Student: The target is a DUF1499 domain-containing protein from Photobacterium: MKIIGFITAIGGLISGCADPQATPWQRQIDMPCDNKSHCVSTLEQREKFKLAPFTLTAKGIQRWSDIIAVAQTLPGAKLIEHDDTYFHIEVTSAVFGFVDDFEVKQHAQQLHVRSISRSGYSDFGVNRKRAHQFRTQLVEQQLIHDTSTTSD

The starting minibinder is: SVIDMYAGEIQDLLDELLEKGKTKLSASLRADAVKEVTDRVDYIKEEQEEGVSDEEIDMKLRQVVEILKNGIAAL

Predicted structure:
């Protein structure tokens, strides 16, 4: 005759799992671009690589998490790391597998922005276009001032 | 022009990617691939119109060819 037994559930040990494949990103936000036409930065002086400043409004200073959220809406964006003054987004091509690194740091009333491709001689203007999309959305949400005099 | 020299090869590679990708990529991902390639070619066309040297244009067109070849190989 069949015996109906209770299977006692073993209490599950829930471990907080860090992603074992996560590699600490070494921040490059304060570094100049290299010499390849695949990088833009607010800290660059060379016209080919230069981005116009991102100047925070009072709202932008108070709402850092909203600035991070805007960056996460960029096509292909994945948030890799953030703290109270810095974040790093990887932007990937799902089909072609290339990766761009988009870094932002808040310093005083400014955002410093750096966007660089990991490979290739040229980015075909992609990093500058991405920085412009980010600027446009931050202006739309009143997180940065609209200079209206130049675009990236 | 230099772009004309590559146009056939780029189109053939894009057609190959899309054909091989029919069973491995969603329609949305295939559309994304087309856009990523055509945007890059359009950027190169703009640079040619602005007077960028044929040597630079050639280098960038070769990069587009390699992007396509790598995409096909990854399928």
């Amino acid at each position: 005759m069949k015996i109906i037994g209770f299977i006692t559930a073993i209490g599950g040990l829930i471990s907080g799992c860090a992603d074992p494949q996560a590699t600490p990103w070494q921040r490059q936000i304060d570094m100049p671009c290299d010499n390849k036409s695949h990088c833009v930065s607010t800290l660059e002086q060379r016209e080919k690589f230069k981005l116009a400043p991102f100047t925070l409004t009072a709202k932008g200073i108070q709402r850092w998490s909203d600035i991070i959220a805007v960056a996460q809406t960029l096509p292909g964006a994945k948030l890799i790391e953030h703290d109270d003054t810095y974040f790093h987004i990887e932007v990937t091509s799902a089909v072609f597998g290339f990766v761009d690194d988009f870094e932002v740091k808040q310093h005083a009333q400014q955002l410093h922005v750096r966007s660089i491709s990991r490979s290739g001689y040229s980015d075909f203007g992609v990093n500058r276009k991405r920085a412009h999309q980010f600027r446009t959305q931050l202006v739309e949400q009143q997180l940065i001032h609209d200079t209206s005099t130049t675009s990236d | 022009s230099v772009i004309d020299m590559y146009a056939g090869e780029i189109q053939d590679l894009l057609d190959e990617l899309l054909e091989k990708g029919k069973t491995k990529l969603s329609a949305s991902l295939r559309a994304d691939a087309v856009k990523e390639v055509t945007d890059r070619v359009d950027y190169i066309k703009e640079e040619q119109e602005e007077g960028v040297s044929d040597e630079e244009i050639d280098m960038k067109l070769r990069q587009v060819v390699e992007i396509l070849k790598n995409g096909i190989a990854a399928l």

All structures and outcomes here come from computational prediction, not measurement.

Would L17K, L29P, E36D and Y43F together mature the binder's affinity?

Tutor: No, predicted affinity erodes sharply. Binder positions 17 and 29 lose their hold on target F96 and V95, and the pose shifts. The shorter D36 still touches F96 but drops the hydrogen bond to target S93, while F43 keeps the tyrosine's contacts. Proline may also distort helix 2, though no single mutation can be blamed. The starting design remains our reference, the best so far.

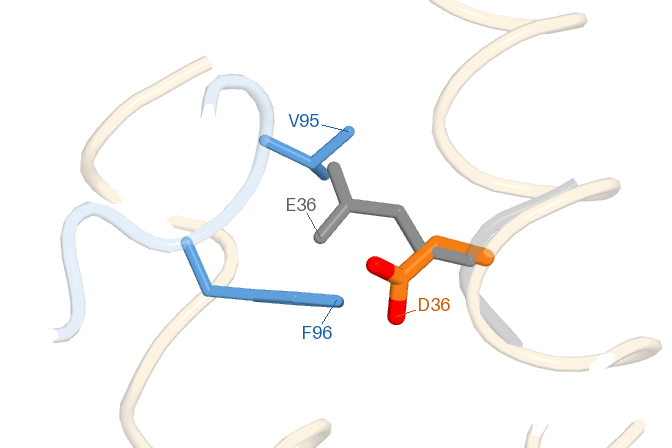
E36D near target V95 and F96, with the old binder overlaid on the new pose, the old side chain gray, the new orange and the target blue. Here and below, any dashes link polar atoms that lie close in one sampled model; the description keeps to bonds found in a majority of the models.

Student: Does L25I strengthen binding?

Tutor: No, predicted binding gets weaker. L25, in a binder loop, only grazes target V95, and isoleucine makes no lasting contact. So small a loss hardly explains the result.

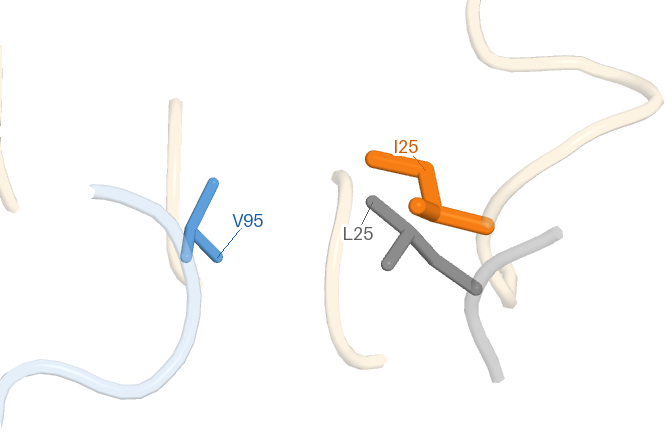
L25I beside target V95.

Student: Is the R40N variant an improvement over the reference?

Tutor: No, it is predicted to be a big step backward. R40, on binder helix 2, lies against target F124, and with asparagine the complex cannot be placed reliably. A short polar side chain probably cannot replace arginine's long hydrocarbon stem beside that ring.

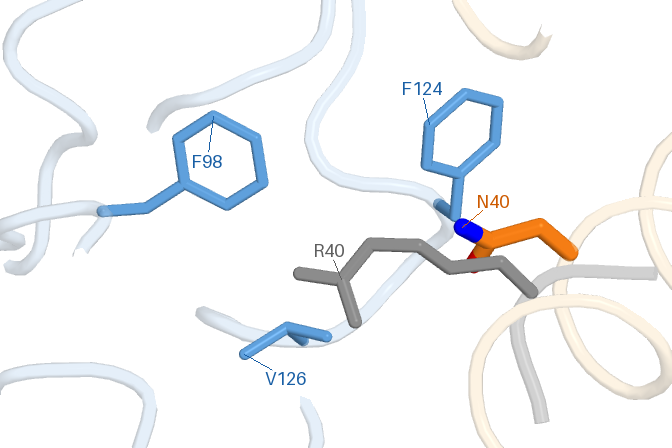
R40N with target F98, F124 and V126.

Student: Would R40Y mature affinity?

Tutor: No, computed affinity falls steeply. Again no trustworthy pose emerges, so there are no new contacts to read. Bulk alone seems insufficient, and the site may need a flexible chain.

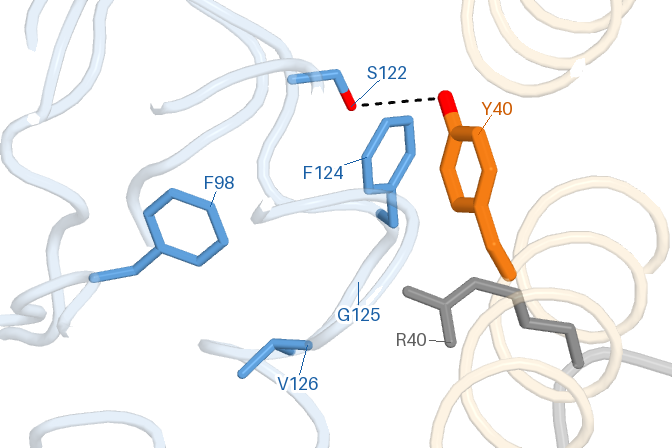
R40Y with target F98, S122, F124, G125 and V126.

Student: Does Y43V make binding stronger?

Tutor: No, it is expected to be much weaker. Y43, on binder helix 2, covers target F124 and G125, whereas valine reaches only F124. Binder Q63 also loses its hydrogen bond to the target's Y121 backbone. Glycine leaves the backbone exposed, which may suit a flat ring.

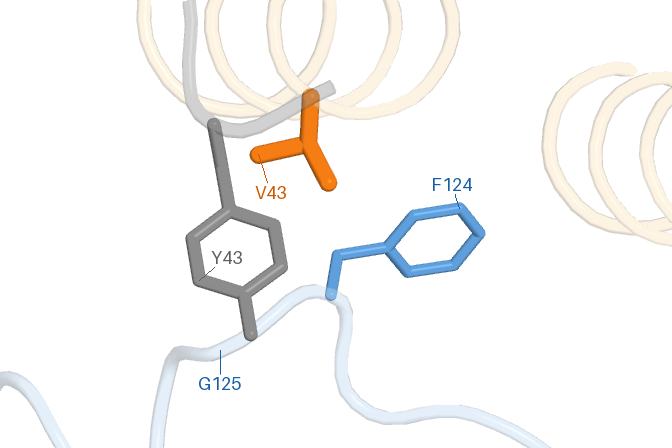
Y43V with target F124 and G125.

Student: Does V37G improve on the reference?

Tutor: No, the prediction is a step backward. Binder V37 rests against target F96, and glycine gives up that hydrophobic contact. It may also loosen helix 2.

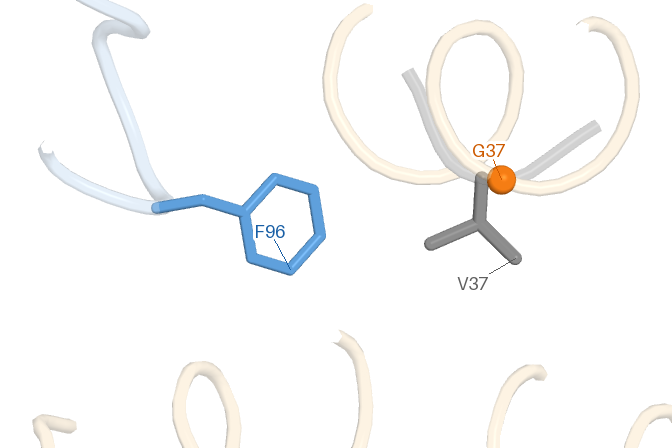
V37G beside target F96.

Student: Would K60L count as affinity maturation?

Tutor: Yes, it raises predicted affinity. K60, on binder helix 3, touches target Y121, S122 and F124, while leucine keeps only F124. Despite the narrower contact, an uncharged, hydrophobic side chain plausibly suits that ring better. K60L joins the reference.

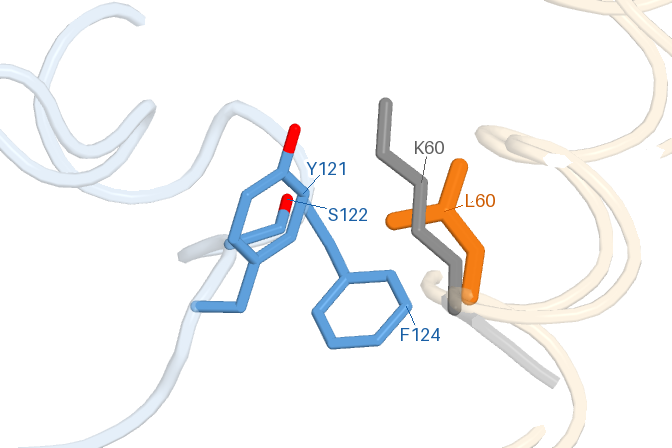
K60L with target Y121, S122 and F124.

Student: Does Y43K strengthen binding?

Tutor: No, modelled binding becomes far weaker. The binder's lysine still meets target F124 but leaves G125, and binder Q63 regaining contact with target G120 does not compensate. As with valine, the missing ring is a likely cause.

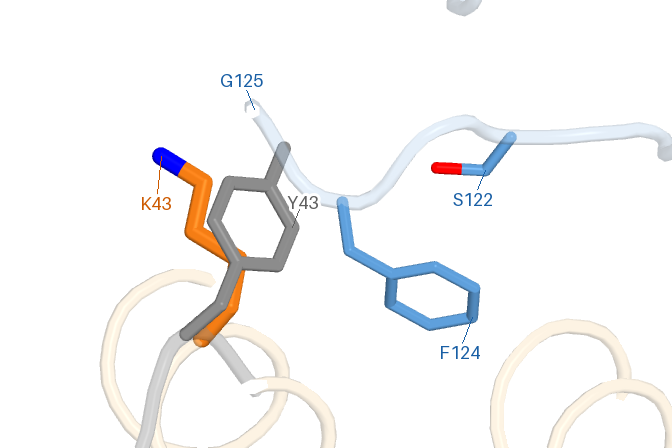
Y43K with target S122, F124 and G125.

Student: Is A33V an improvement?

Tutor: No, it is a predicted setback. A33, on binder helix 2, fits against target V95 and F96, but valine keeps only V95. Binder V37 also leaves F96, and binder E36 loses its hydrogen bond to target S93. The extra bulk may push the helix away.

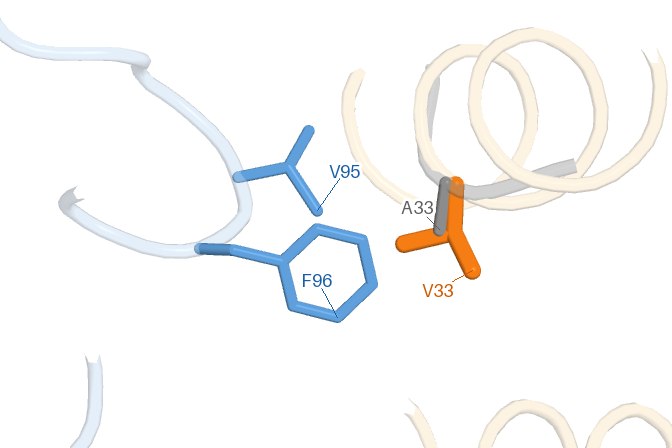
A33V near target V95 and F96, with the old binder overlaid on the new pose.

Student: Would L17F, L25H, E56Q and G71A mature affinity?

Tutor: No, computed affinity erodes. Binder position 17 trades target F96 for V95, H25 loses the faint V95 contact, and Q56 still just brushes target Y121. A71 gains contact with F96 as binder A33 loses it. These effects cannot be separated, although position 25 also fared poorly as isoleucine.

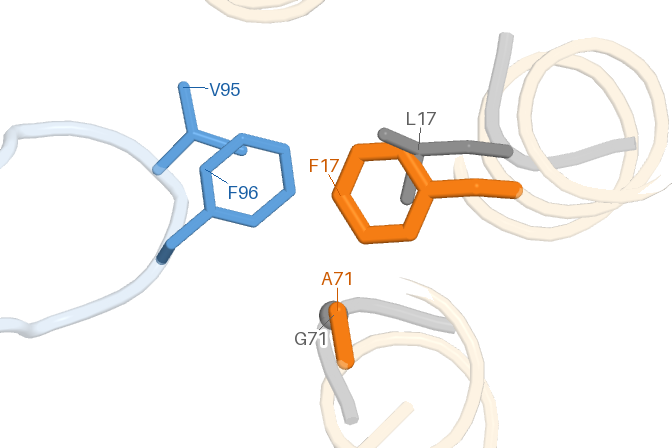
L17F and G71A with target V95 and F96.

Student: Do L17M, A33D, E36Q and Q63L tighten binding?

Tutor: No, it is predicted to weaken greatly. On the binder, M17 and Q36 preserve the old contacts, but D33 loses target F96 and sets a charge against hydrophobic V95. L63 touches target Y121 and F124, yet cannot make glutamine's hydrogen bond to the S122 backbone. Those last two mutations are plausible, unproven causes.

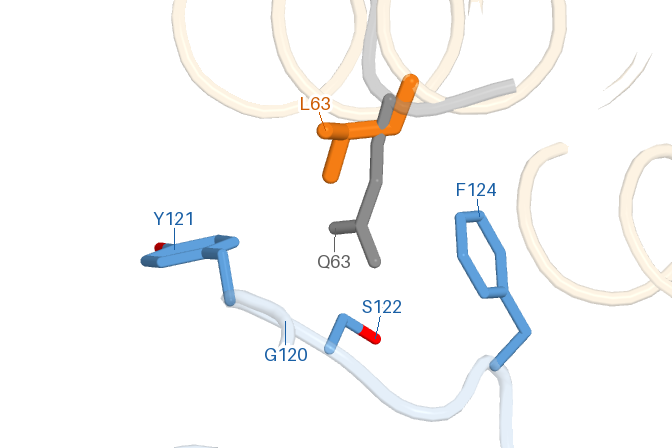
Q63L with target G120, Y121, S122 and F124.

Student: Is the variant with D32T, R40M, M59R and V64I better than the reference?

Tutor: Yes, it is a predicted improvement. Binder T32 makes a new contact with target V95. M40 gives up target F98 but stays on F124, as does the larger I64. R59 adds a hydrogen bond to target Y121, and so does the unchanged binder E56. The gain comes despite binder A33 leaving target F96 and binder E36 losing its bond to S93. Methionine fits the idea of a long, flexible chain at 40, but the credit is shared, and all four mutations enter the reference.

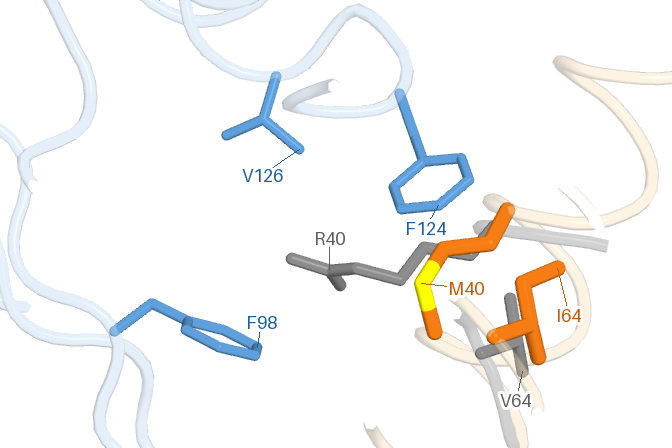
R40M and V64I with target F98, F124 and V126.

Student: Would L29Y, L60F, Q63D and I67V mature affinity?

Tutor: No, modelled affinity drops sharply. Binder Y29 moves from target A94 to V95, hydrogen bonding to its backbone, and D63 bonds to the backbone of target Y121 and S122. Binder E56 even forms a salt bridge with target K48. However, binder positions 60, 63 and 67 all lose target F124, suggesting that polar gains cannot make up for uncovering that ring.

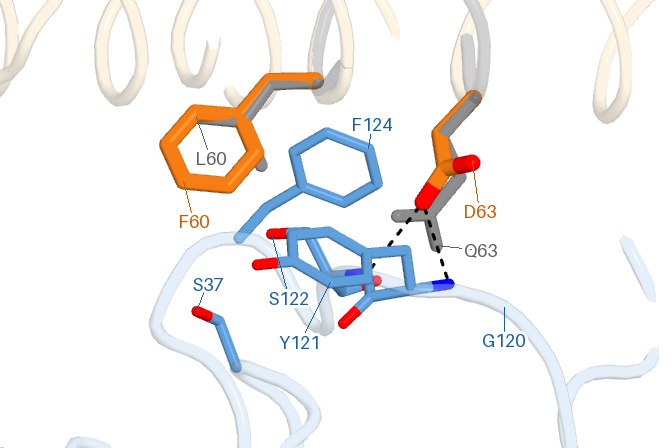
Q63D and L60F near target S37, Y121, S122 and F124, with the old binder overlaid on the new pose.

Student: Does D15N strengthen binding?

Tutor: No, predicted binding stays about the same. Neither side chain at this spot on binder helix 1 has a lasting target contact, so the charge probably matters little. The reference keeps D15.

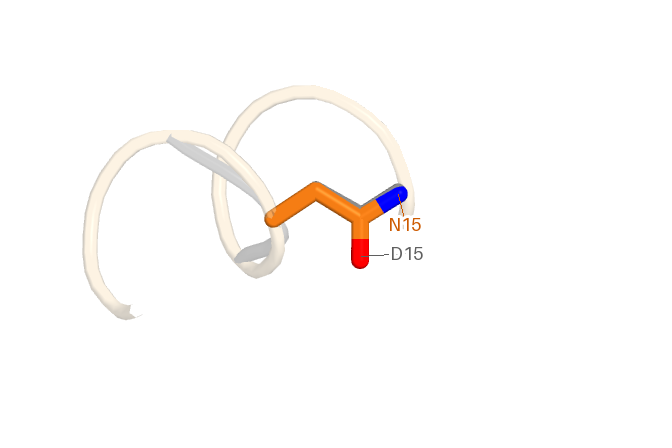
D15N, with the old binder overlaid on the new pose and no target residue near enough to draw.

Student: Do L17F, D39E, Y43K and L60V add up to an improvement?

Tutor: No, the prediction is a step backward. Binder F17 adds target V95, E39 forms a salt bridge with target K129, and V60 adds target S122, while binder E36 leaves F96. K43 reaches both target F124 and G125 this time. Given its earlier result it remains a suspect, perhaps because touching those residues is not the same as covering them with a ring.

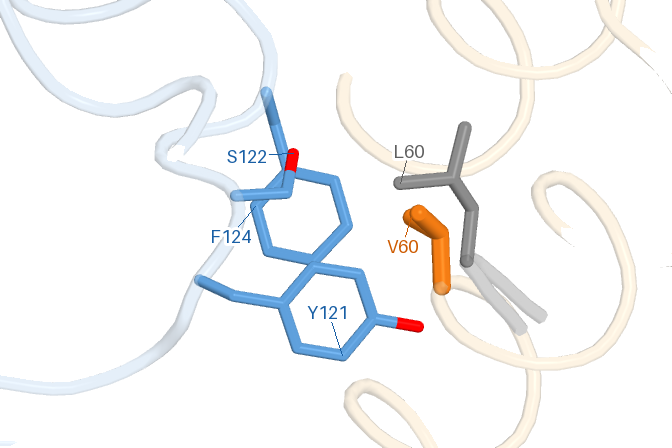
L60V with target Y121, S122 and F124.

Student: Would I44T mature affinity?

Tutor: No, computed affinity stays flat. I44, on binder helix 2, sits against target F124, which threonine only skims. Binder I67 also leaves that ring, and binder K35 nears the like-charged target K129. The contacts don't explain why this costs so little. The reference keeps I44.

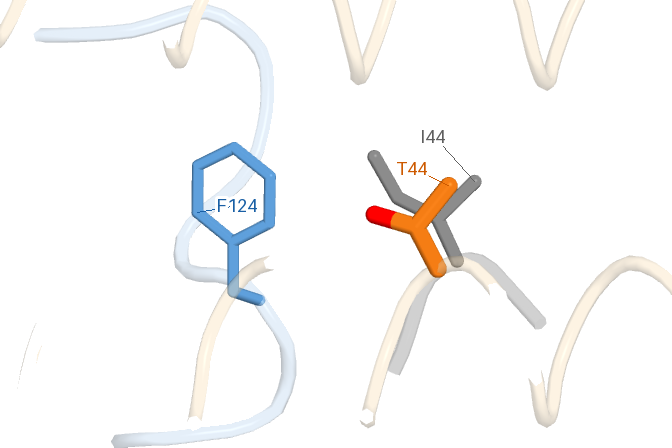
I44T beside target F124.

Student: Does L17F alone strengthen binding?

Tutor: No, it is expected to stay about the same. On binder helix 1, phenylalanine keeps leucine's contact with target F96 and adds V95, without clear benefit. This hints that the earlier variants containing it suffered from their other mutations. L17 stays.

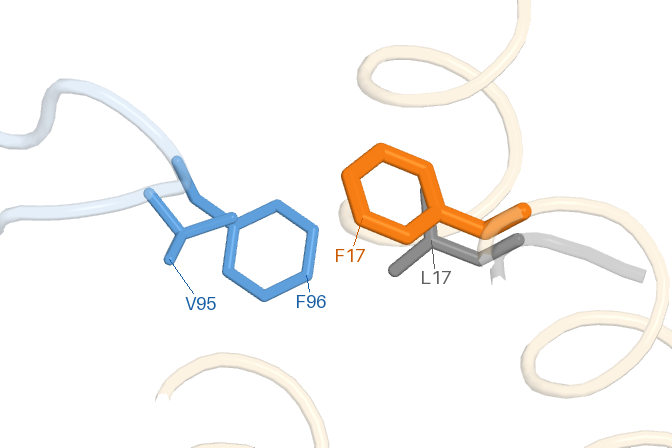
L17F with target V95 and F96.

Student: Which design is best overall?

Tutor: The one carrying D32T, R40M, M59R, K60L and V64I. It has a confidently modelled interface and is predicted to bind far better than the start: SVIDMYAGEIQDLLDELLEKGKTKLSASLRATAVKEVTDMVDYIKEEQEEGVSDEEIDRLLRQIVEILKNGIAAL

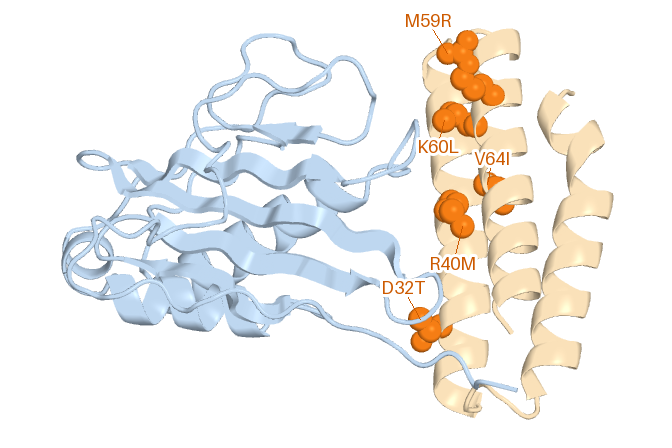
The final complex, with the target pale blue, the binder pale orange and the side chains that differ from the start as orange spheres.

Student: So what does this target want from a binder?

Tutor: The predictions favor hydrophobic cover for two target loops. Around target V95 and F96, that comes from binder L17, V37, I67 and L68, with a small alanine at 33. Around target F124, they favor an aromatic ring at binder 43, a long, flexible chain at 40, and aliphatic side chains at 60, 64 and 67, while 44 is more forgiving.

Polar groups seem most useful alongside that cover, with binder Q63 bonding to the target's S122 backbone and binder E56 and R59 to target Y121, though none was varied alone.

On the binder, the predictions argue against asparagine or tyrosine at 40, valine or lysine at 43, glycine at 37, extra bulk at 33 and replacing L25. They also discourage trading cover of target F124 for new hydrogen bonds or salt bridges.